# Fitting a minibinder to a RidA family protein

A protein surface that mixes charged and oily side chains poses an awkward chemical problem. Covering the oily parts is favorable, but any charged or polar group buried along the way needs a partner to replace the water it loses. Our target, a RidA family protein from Cellvibrionales, has such a site, with leucines and tyrosines among acidic and basic residues.

Target sequence: MANREVLPEGWTVPKGYANGVVTGIGETVYLGGQVGWTSELIFECHDFIGQAEQTLRNIRDILEAAGMGPENMVRMTWYILSRDDYLENLRPLGKVYRTILGKHYPAMSVVQVVALMESEALLEIEVTAVRAQDDNE

The starting design, an 83-residue minibinder: HKSFVEQMLDLARRLLYRIGGINFEDEDDEDAELNDALFDIAQAALRALKRGDRRRAIKLLREFRAKAKGGPSAAEIDYVLSQ

Computed backbone of the complex, before any changes:
């Protein structure tokens, strides 16, 4: 059974996220929270979009190491320092997201926090993914 | 007591969050042209408020209200602009 989106009858259809995802049977990877640093733990970018781009690449790289792709994501949580950074940058953020992860929108939350433990980080993203067996057996 | 400006800031942020998402400008949205225009107006209002241009922000929120017609955001805008 493949992963599938679920929505109660009569609810508004979400765009850019899912309200719920039911997983099929298969391996699960739980990503630790990712920040916008390189694989050598260096922040090369100090703006919101630059860090978001690197963060999303780190997520993609971990998914690949697990033998998965962005289509296997079932949960994604964004911890951001500034709502306004997110809202004012939403157009370029959407383009960066689609370039790196494609049009795969798991169950999502975006929340503003008072601080991140990495002091240079403007955002942190954690992901869960499930590679379920296809229905084409 | 949030000031009038703080209430408008909160309003603009809520409007943007409800219209926009990571899929913004995805061609699958049948209301894409309207939502794109509303997003631009709300974003301009947020930016105007952050630079202290209160009168422009009020004008932009009224333009948003007119373009969105009678949706649930209309009542929120009317409430905030009534002070």
């Amino acid at each position: 059974m493949a992963n599938r989106e679920v929505l109660p009858e009569g609810w508004t259809v979400p765009k850019g996220y899912a309200n719920g995802v039911v997983t099929g049977i298969g391996e699960t990877v739980y990503l630790g929270g990712q920040v916008g640093w390189t694989s050598e733990l260096i922040f090369e970018c100090h703006d919101f979009i630059g860090q978001a781009e690197q963060t999303l690449r780190n997520i993609r790289d971990i998914l690949e190491a697990a033998g998965m792709g962005p289509e296997n994501m079932v949960r994604m949580t964004w911890y951001i320092l500034s709502r306004d950074d997110y809202l004012e940058n939403l157009r370029p953020l959407g383009k960066v997201y689609r370039t790196i992860l494609g049009k795969h929108y798991p169950a999502m939350s975006v929340v503003q926090v008072v601080a991140l433990m990495e002091s240079e980080a403007l955002l942190e993203i954690e992901v869960t993914a499930v590679r379920a067996q296809d229905d084409n057996e | 007591h949030k000031s009038f400006v703080e209430q408008m800031l909160d309003l603009a942020r809520r409007l943007l969050y409800r219209i926009g998402g990571i899929n913004f400008e995805d061609e699958d949205d049948e209301d894409a042209e309207l939502n794109d225009a509303l997003f631009d107006i709300a974003q301009a209002a947020l930016r105007a408020l952050k630079r202290g241009d209160r009168r422009r922000a009020i004008k932009l929120l009224r333009e948003f209200r007119a373009k969105a017609k009678g949706g649930p955001s209309a009542a929120e805008i009317d409430y905030v602009l009534s002070q």

All structures and binding effects here come from computation, not measurement, and may be mistaken. Each mutant is built from and compared with the working design, the best so far. Mutations always refer to the binder.

## The binder's loop and first helix

What does E30R do? The binder's E30 sits in the loop after helix 1 and has no lasting contact with the target.

Result: Predicted affinity is about the same, and the mutation is not kept. Arginine finds no partner either, which probably explains why reversing the charge matters so little.

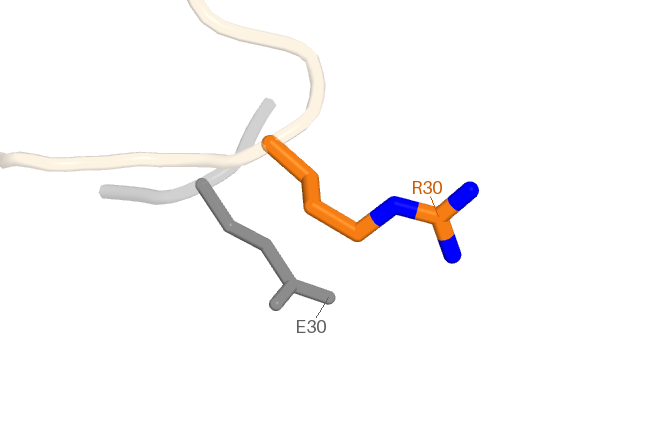
E30R, with the old side chain gray and the new one orange; target residues would be blue, but none is near enough to draw. Here and below, any dashes link polar atoms that lie close in one sampled model; the text goes by what most predictions agree on, which may be fewer bonds.

What about E30P, which puts a rigid proline in place of the same unpartnered glutamate?

Result: Again, no real change in affinity is expected, so E30 stays. Proline also makes no lasting contact, and the loop seems to tolerate it.

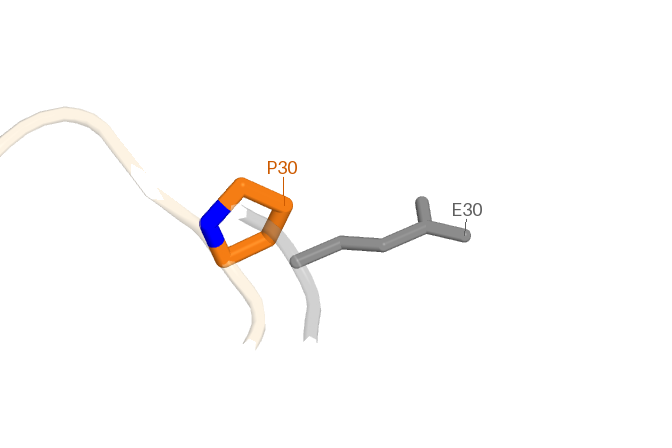
E30P, with no target residue close enough to show.

How does G21N fare? This helix 1 glycine only grazes the target's L90.

Result: The mutation is expected to leave affinity about level and is set aside. Asparagine merely brushes target K15, G16 and L90, while the binder's N23 loses touch with the first two.

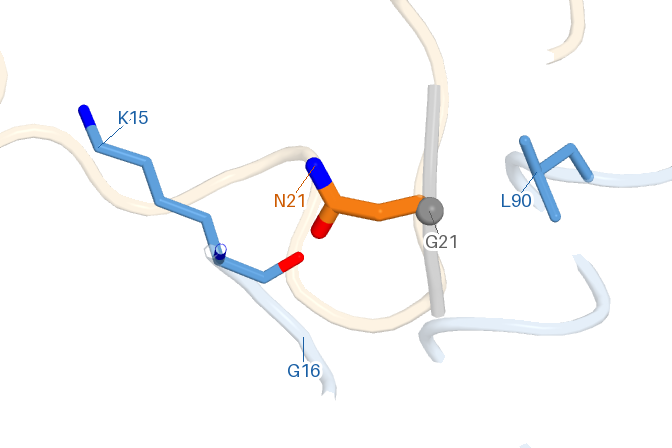
G21N with target K15, G16 and L90.

## The flanks of the target's helical patch

What happens with F39Y? In helix 2, F39 rests against the target's L90 and R91.

Result: F39Y is expected to enhance affinity and enters the working design. The ring keeps its contacts, and tyrosine adds hydrogen bonding to the target backbone from L87 through L90. The hydroxyl likely satisfies polar backbone groups that phenylalanine can only cover.

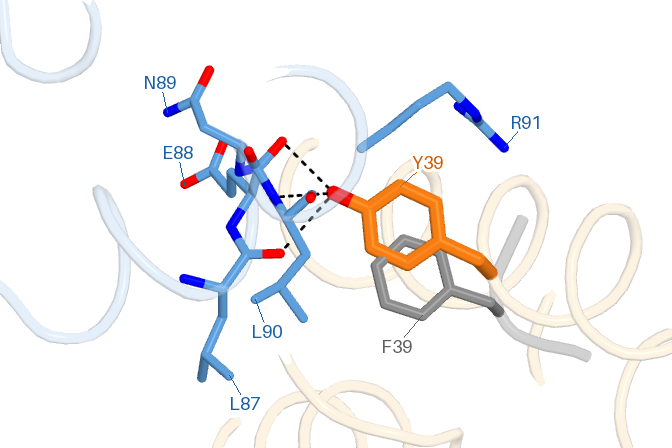
F39Y with target L87, E88, N89, L90 and R91.

What is the effect of D26S/D28Q/R47N? Both loop aspartates form salt bridges with target K103, and R47 in helix 2 pairs with target E88.

Result: A large drop in affinity is expected, and the mutant is discarded. None of the neutral replacements keeps a firm contact. Losing complementary charges is the likely cause, though their shares cannot be separated.

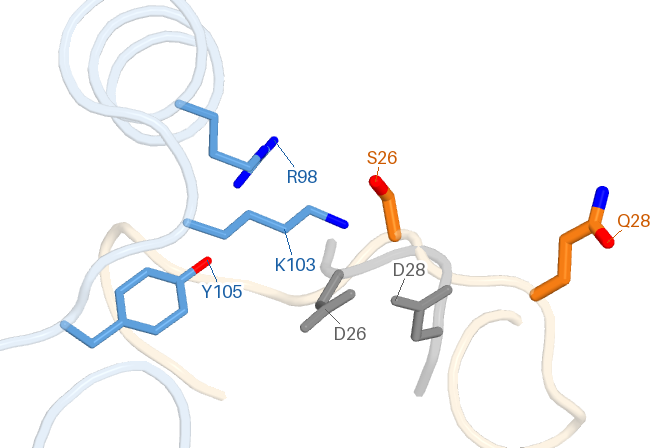
D26S and D28Q with target R98, K103 and Y105.

And R13V/Y17F/L46N? In helix 1, R13 bridges to target D84 and lies against R83 and L87, and Y17 also touches L87. In helix 2, L46 leans on target E88.

Result: This combination is expected to reduce affinity sharply and is rejected. F17 reaches target Y86, L87 and L90, but V13 retains only L87, and N46 leaves E88. The lost salt bridge and packing probably outweigh the gain.

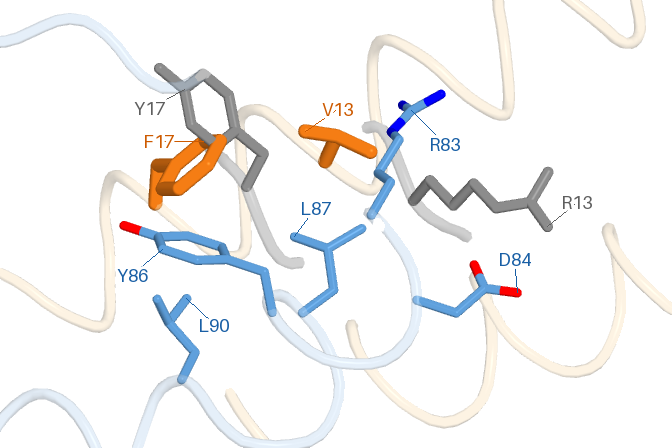
R13V and Y17F with target R83, D84, Y86, L87 and L90.

## Where helix 1 meets the target's loops

What comes of G21M/N23I/R54E? G21 skims target L90, N23 touches target G16 and hydrogen-bonds to Y105, and R54 in helix 3 has no stable target contact.

Result: The trio is expected to enhance affinity and becomes part of the working design. The binder shifts its pose. M21 lies against target G16 and L90, while I23 meets R91 and bonds through its backbone to R98. The binder's I22 gives up target L93 and Y97, both of which F24 touches in the new pose. Better nonpolar packing plausibly helps, but this mutant alone cannot apportion credit.

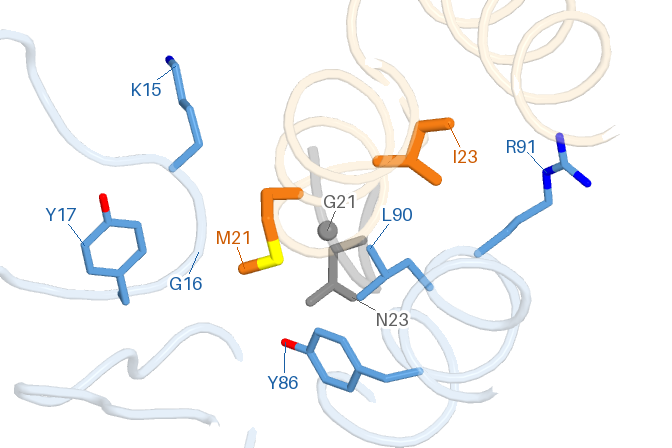
N23I and G21M, with the old binder laid onto the new pose, beside target K15, G16, Y17, Y86, L90 and R91.

Does E25Q/D29G/K69D make a difference? E25, at the end of helix 1, now nestles against target K15, G16 and Y105, with hydrogen bonds to the last two. Loop residues D29 and K69 have no lasting target contacts.

Result: Affinity is expected to hold roughly steady, and the working design stays. Q25 reproduces the glutamate's contacts, suggesting that shape matters more than charge here.

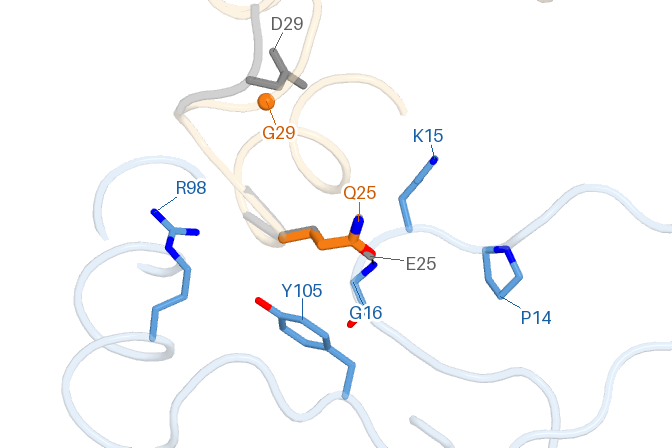
E25Q and D29G with target P14, K15, G16, R98 and Y105.

How about R13F/I22M/E25D? R13 pairs with target D84, I22 rests on target K15, and E25 spans target K15, G16 and Y105.

Result: Much weaker binding is predicted, so none is kept. F13 touches target R83 and L87 but cannot form a salt bridge, and M22 scarcely reaches K15. The shorter D25 keeps its hydrogen bonds but no longer lies against Y105. Any of these losses could contribute.

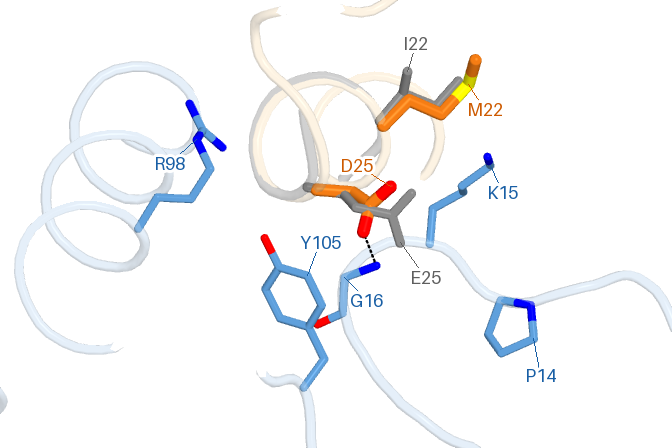
E25D and I22M with target P14, K15, G16, R98 and Y105.

## The aromatic contacts and their neighbors

What does F24S/Q43M/L46K bring? F24 in helix 1 sits among target G16, L90, L93, G94, Y97 and Y105. Q43 in helix 2 hydrogen-bonds to target E88, which L46 also touches.

Result: The mutant is expected to reduce affinity greatly and is dropped. Serine keeps only a backbone bond to target R98, and M43 loses the hydrogen bonds. K46 gains salt bridges to target D84 and E88, apparently too little to offset those losses.

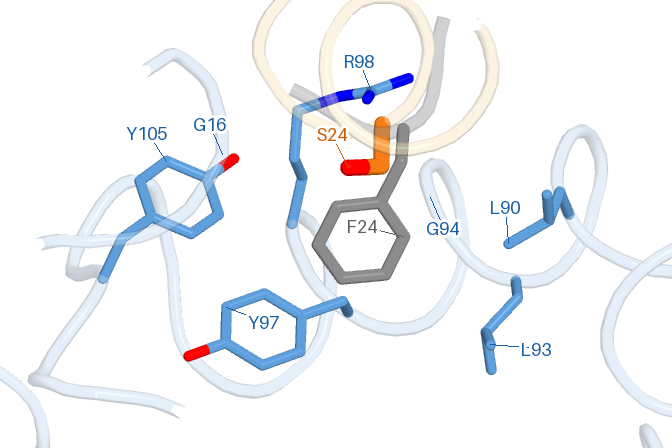
F24S with target G16, L90, L93, G94, Y97, R98 and Y105.

Where does L16V/I23M/Y39R lead? L16 in helix 1 touches target L87 and E88, I23 rests on target R91, and Y39 bonds to the target backbone beside it.

Result: Predicted affinity falls steeply, and the working design is unchanged. V16 loses E88, and M23 loses R91. R39 forfeits the backbone bonds and brings a positive charge next to R91, which probably adds repulsion.

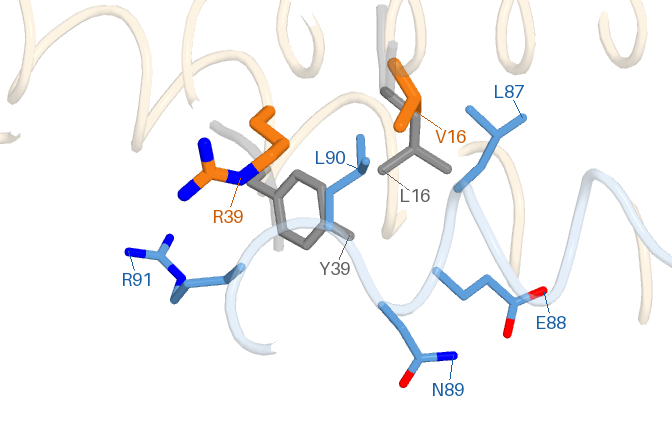
Y39R and L16V with target L87, E88, N89, L90 and R91.

What follows from F24H/D26Y/Q43Y? F24 fills the hollow by target L90, L93 and Y97, D26 pairs with target K103, and Q43 bonds to target E88.

Result: These mutations are expected to reduce affinity considerably and are left behind. The smaller, more polar H24 keeps side-chain contact only with target G94. Y26 has no partner, and Y43 touches E88 without hydrogen bonding. A ring alone seems insufficient at position 24, though the other mutations cloud the comparison.

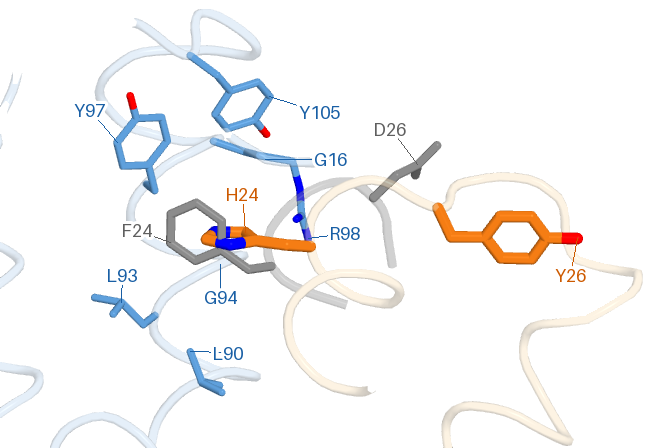
F24H and D26Y with target G16, L90, L93, G94, Y97, R98 and Y105.

## The binder's third helix

Does E63D matter? This helix 3 glutamate makes no lasting contact with the target.

Result: Essentially no change in affinity is expected, and E63 remains. Aspartate keeps the charge and likewise stays clear of the target.

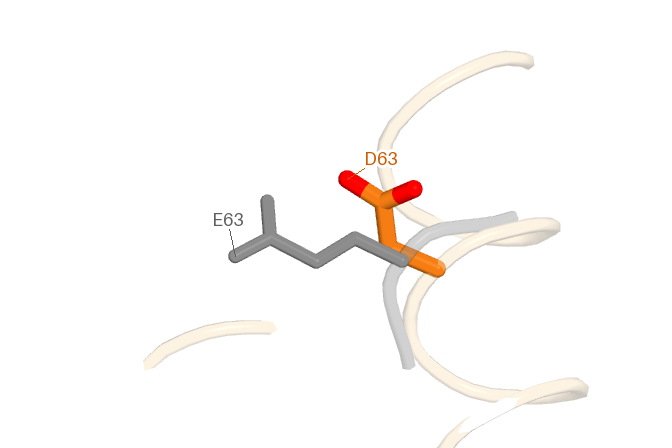
E63D, with no target residue near enough to draw.

## Around the target's R91 and E88

What does M21G/I23L/R47K do? M21 touches target G16 and L90, I23 lies on target R91, and R47 pairs with target E88.

Result: The mutant is expected to reduce affinity and is not adopted. L23 preserves the isoleucine's contacts, but G21 hardly reaches the target and K47 loses the salt bridge. Those two losses are the more evident explanation.

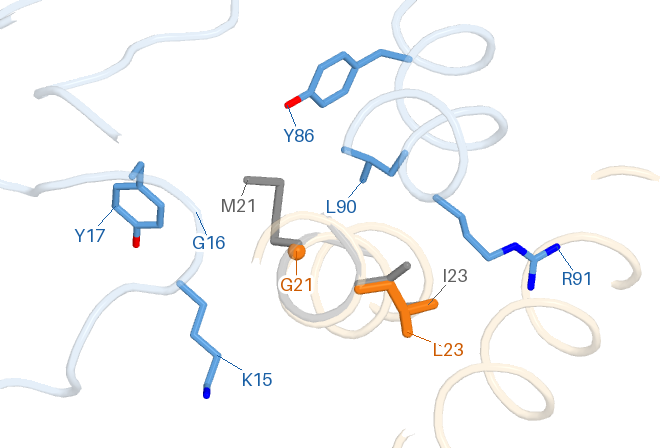
M21G and I23L with target K15, G16, Y17, Y86, L90 and R91.

How does Y17F/I23R/K50W compare? The binder's Y17 touches target Y86 and L87, I23 contacts target R91 and R98, and K50 in helix 2 bridges to target D84 and E88.

Result: Lower affinity is expected, so the working design stands. F17 keeps the same contacts, but R23 loses the backbone bond to R98. W50 trades salt bridges for packing and a hydrogen bond to D84, perhaps a poor exchange beside acidic residues.

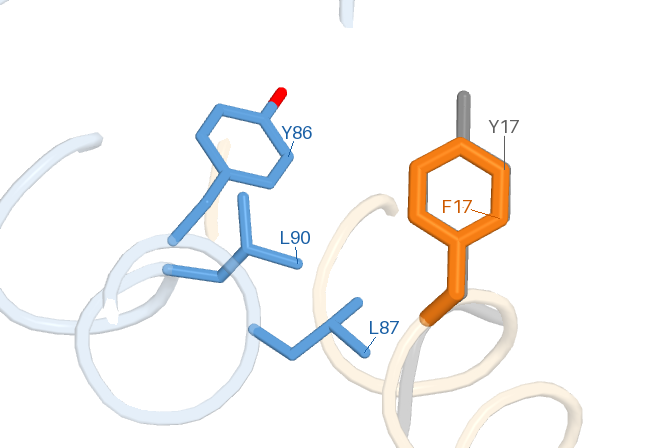
Y17F with target Y86, L87 and L90.

What about I23N alone, returning the residue against target R91 to its starting identity?

Result: The reversion is expected to reduce affinity, and I23 stays. Asparagine keeps the backbone bond to target R98 but leaves R91, and the binder's F24 loses target G16 and L90. Isoleucine therefore appears to contribute in this pose, perhaps by covering the nonpolar stem of R91 and steadying F24.

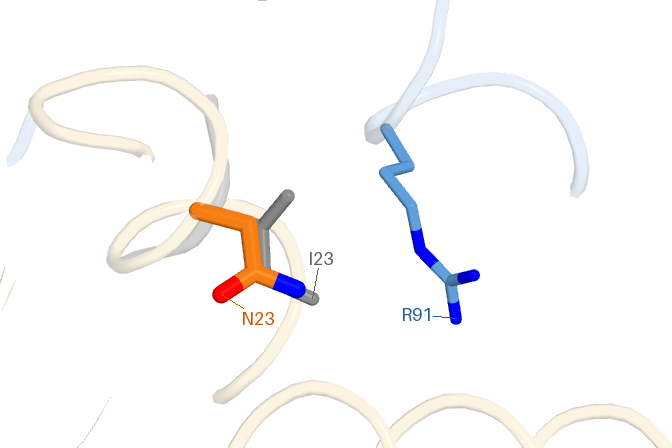
I23N with target R91.

And I23W, which puts a large ring where isoleucine meets target R91?

Result: A large loss of affinity is predicted, and the mutation is rejected. Tryptophan keeps the contacts with target R91 and R98, although the binder's I22 loses target K15. Its bulk may be a problem, but the contacts do not explain so large an effect.

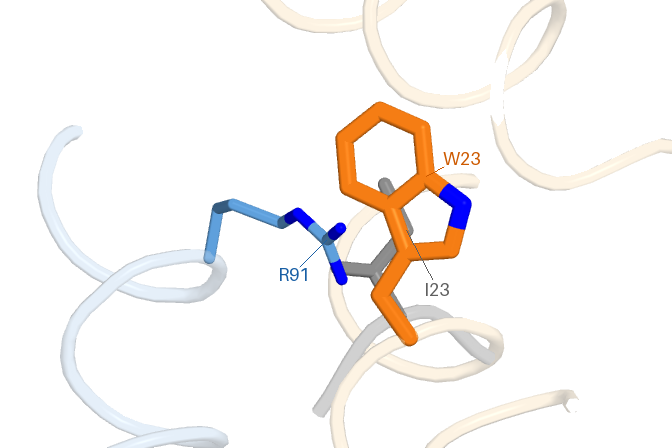
I23W with target R91.

## What this target wants

The best design carries G21M/N23I/F39Y/R54E and is predicted to bind far better than the starting design, with a confidently modelled interface.

Final sequence: HKSFVEQMLDLARRLLYRIGMIIFEDEDDEDAELNDALYDIAQAALRALKRGDERRAIKLLREFRAKAKGGPSAAEIDYVLSQ

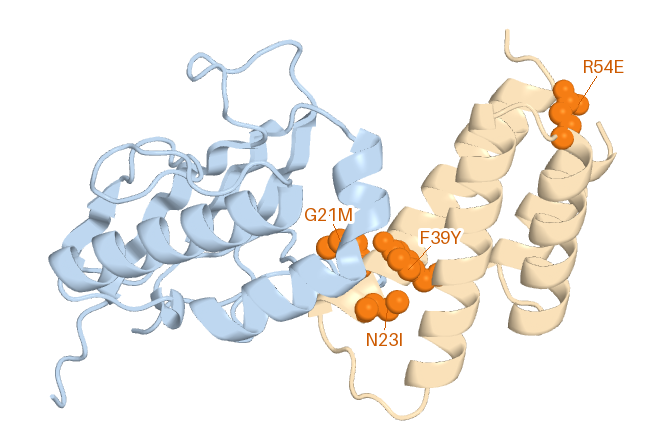
The whole final complex, with the target pale blue, the binder pale orange and side chains that differ from the start as orange spheres.

The predictions favor a nonpolar center: F24 among the target's L90, L93, Y97 and Y105, M21 against its G16 and L90, and a compact, hydrophobic I23 on its R91. They also favor tyrosine at binder position 39, combining ring contact with hydrogen bonds to the target backbone. The evidence is cleanest at positions 23 and 39, where single mutations isolate the effect.

Around that center, the favored design matches charges. The binder's R13, R47 and K50 face target D84 and E88, while its D26, E27, D36 and D40 meet target K103, R98 and R91. Q43 supplies hydrogen bonds to target E88, and position 25 accepts glutamate or glutamine.

The predictions disfavor asparagine or tryptophan at 23. With less certainty, since the mutations came in groups, they also disfavor small or polar residues at 24, arginine at 39, and removing the surrounding salt bridges. Substitutions at 30 and 63, which make no lasting target contact, offer little either way.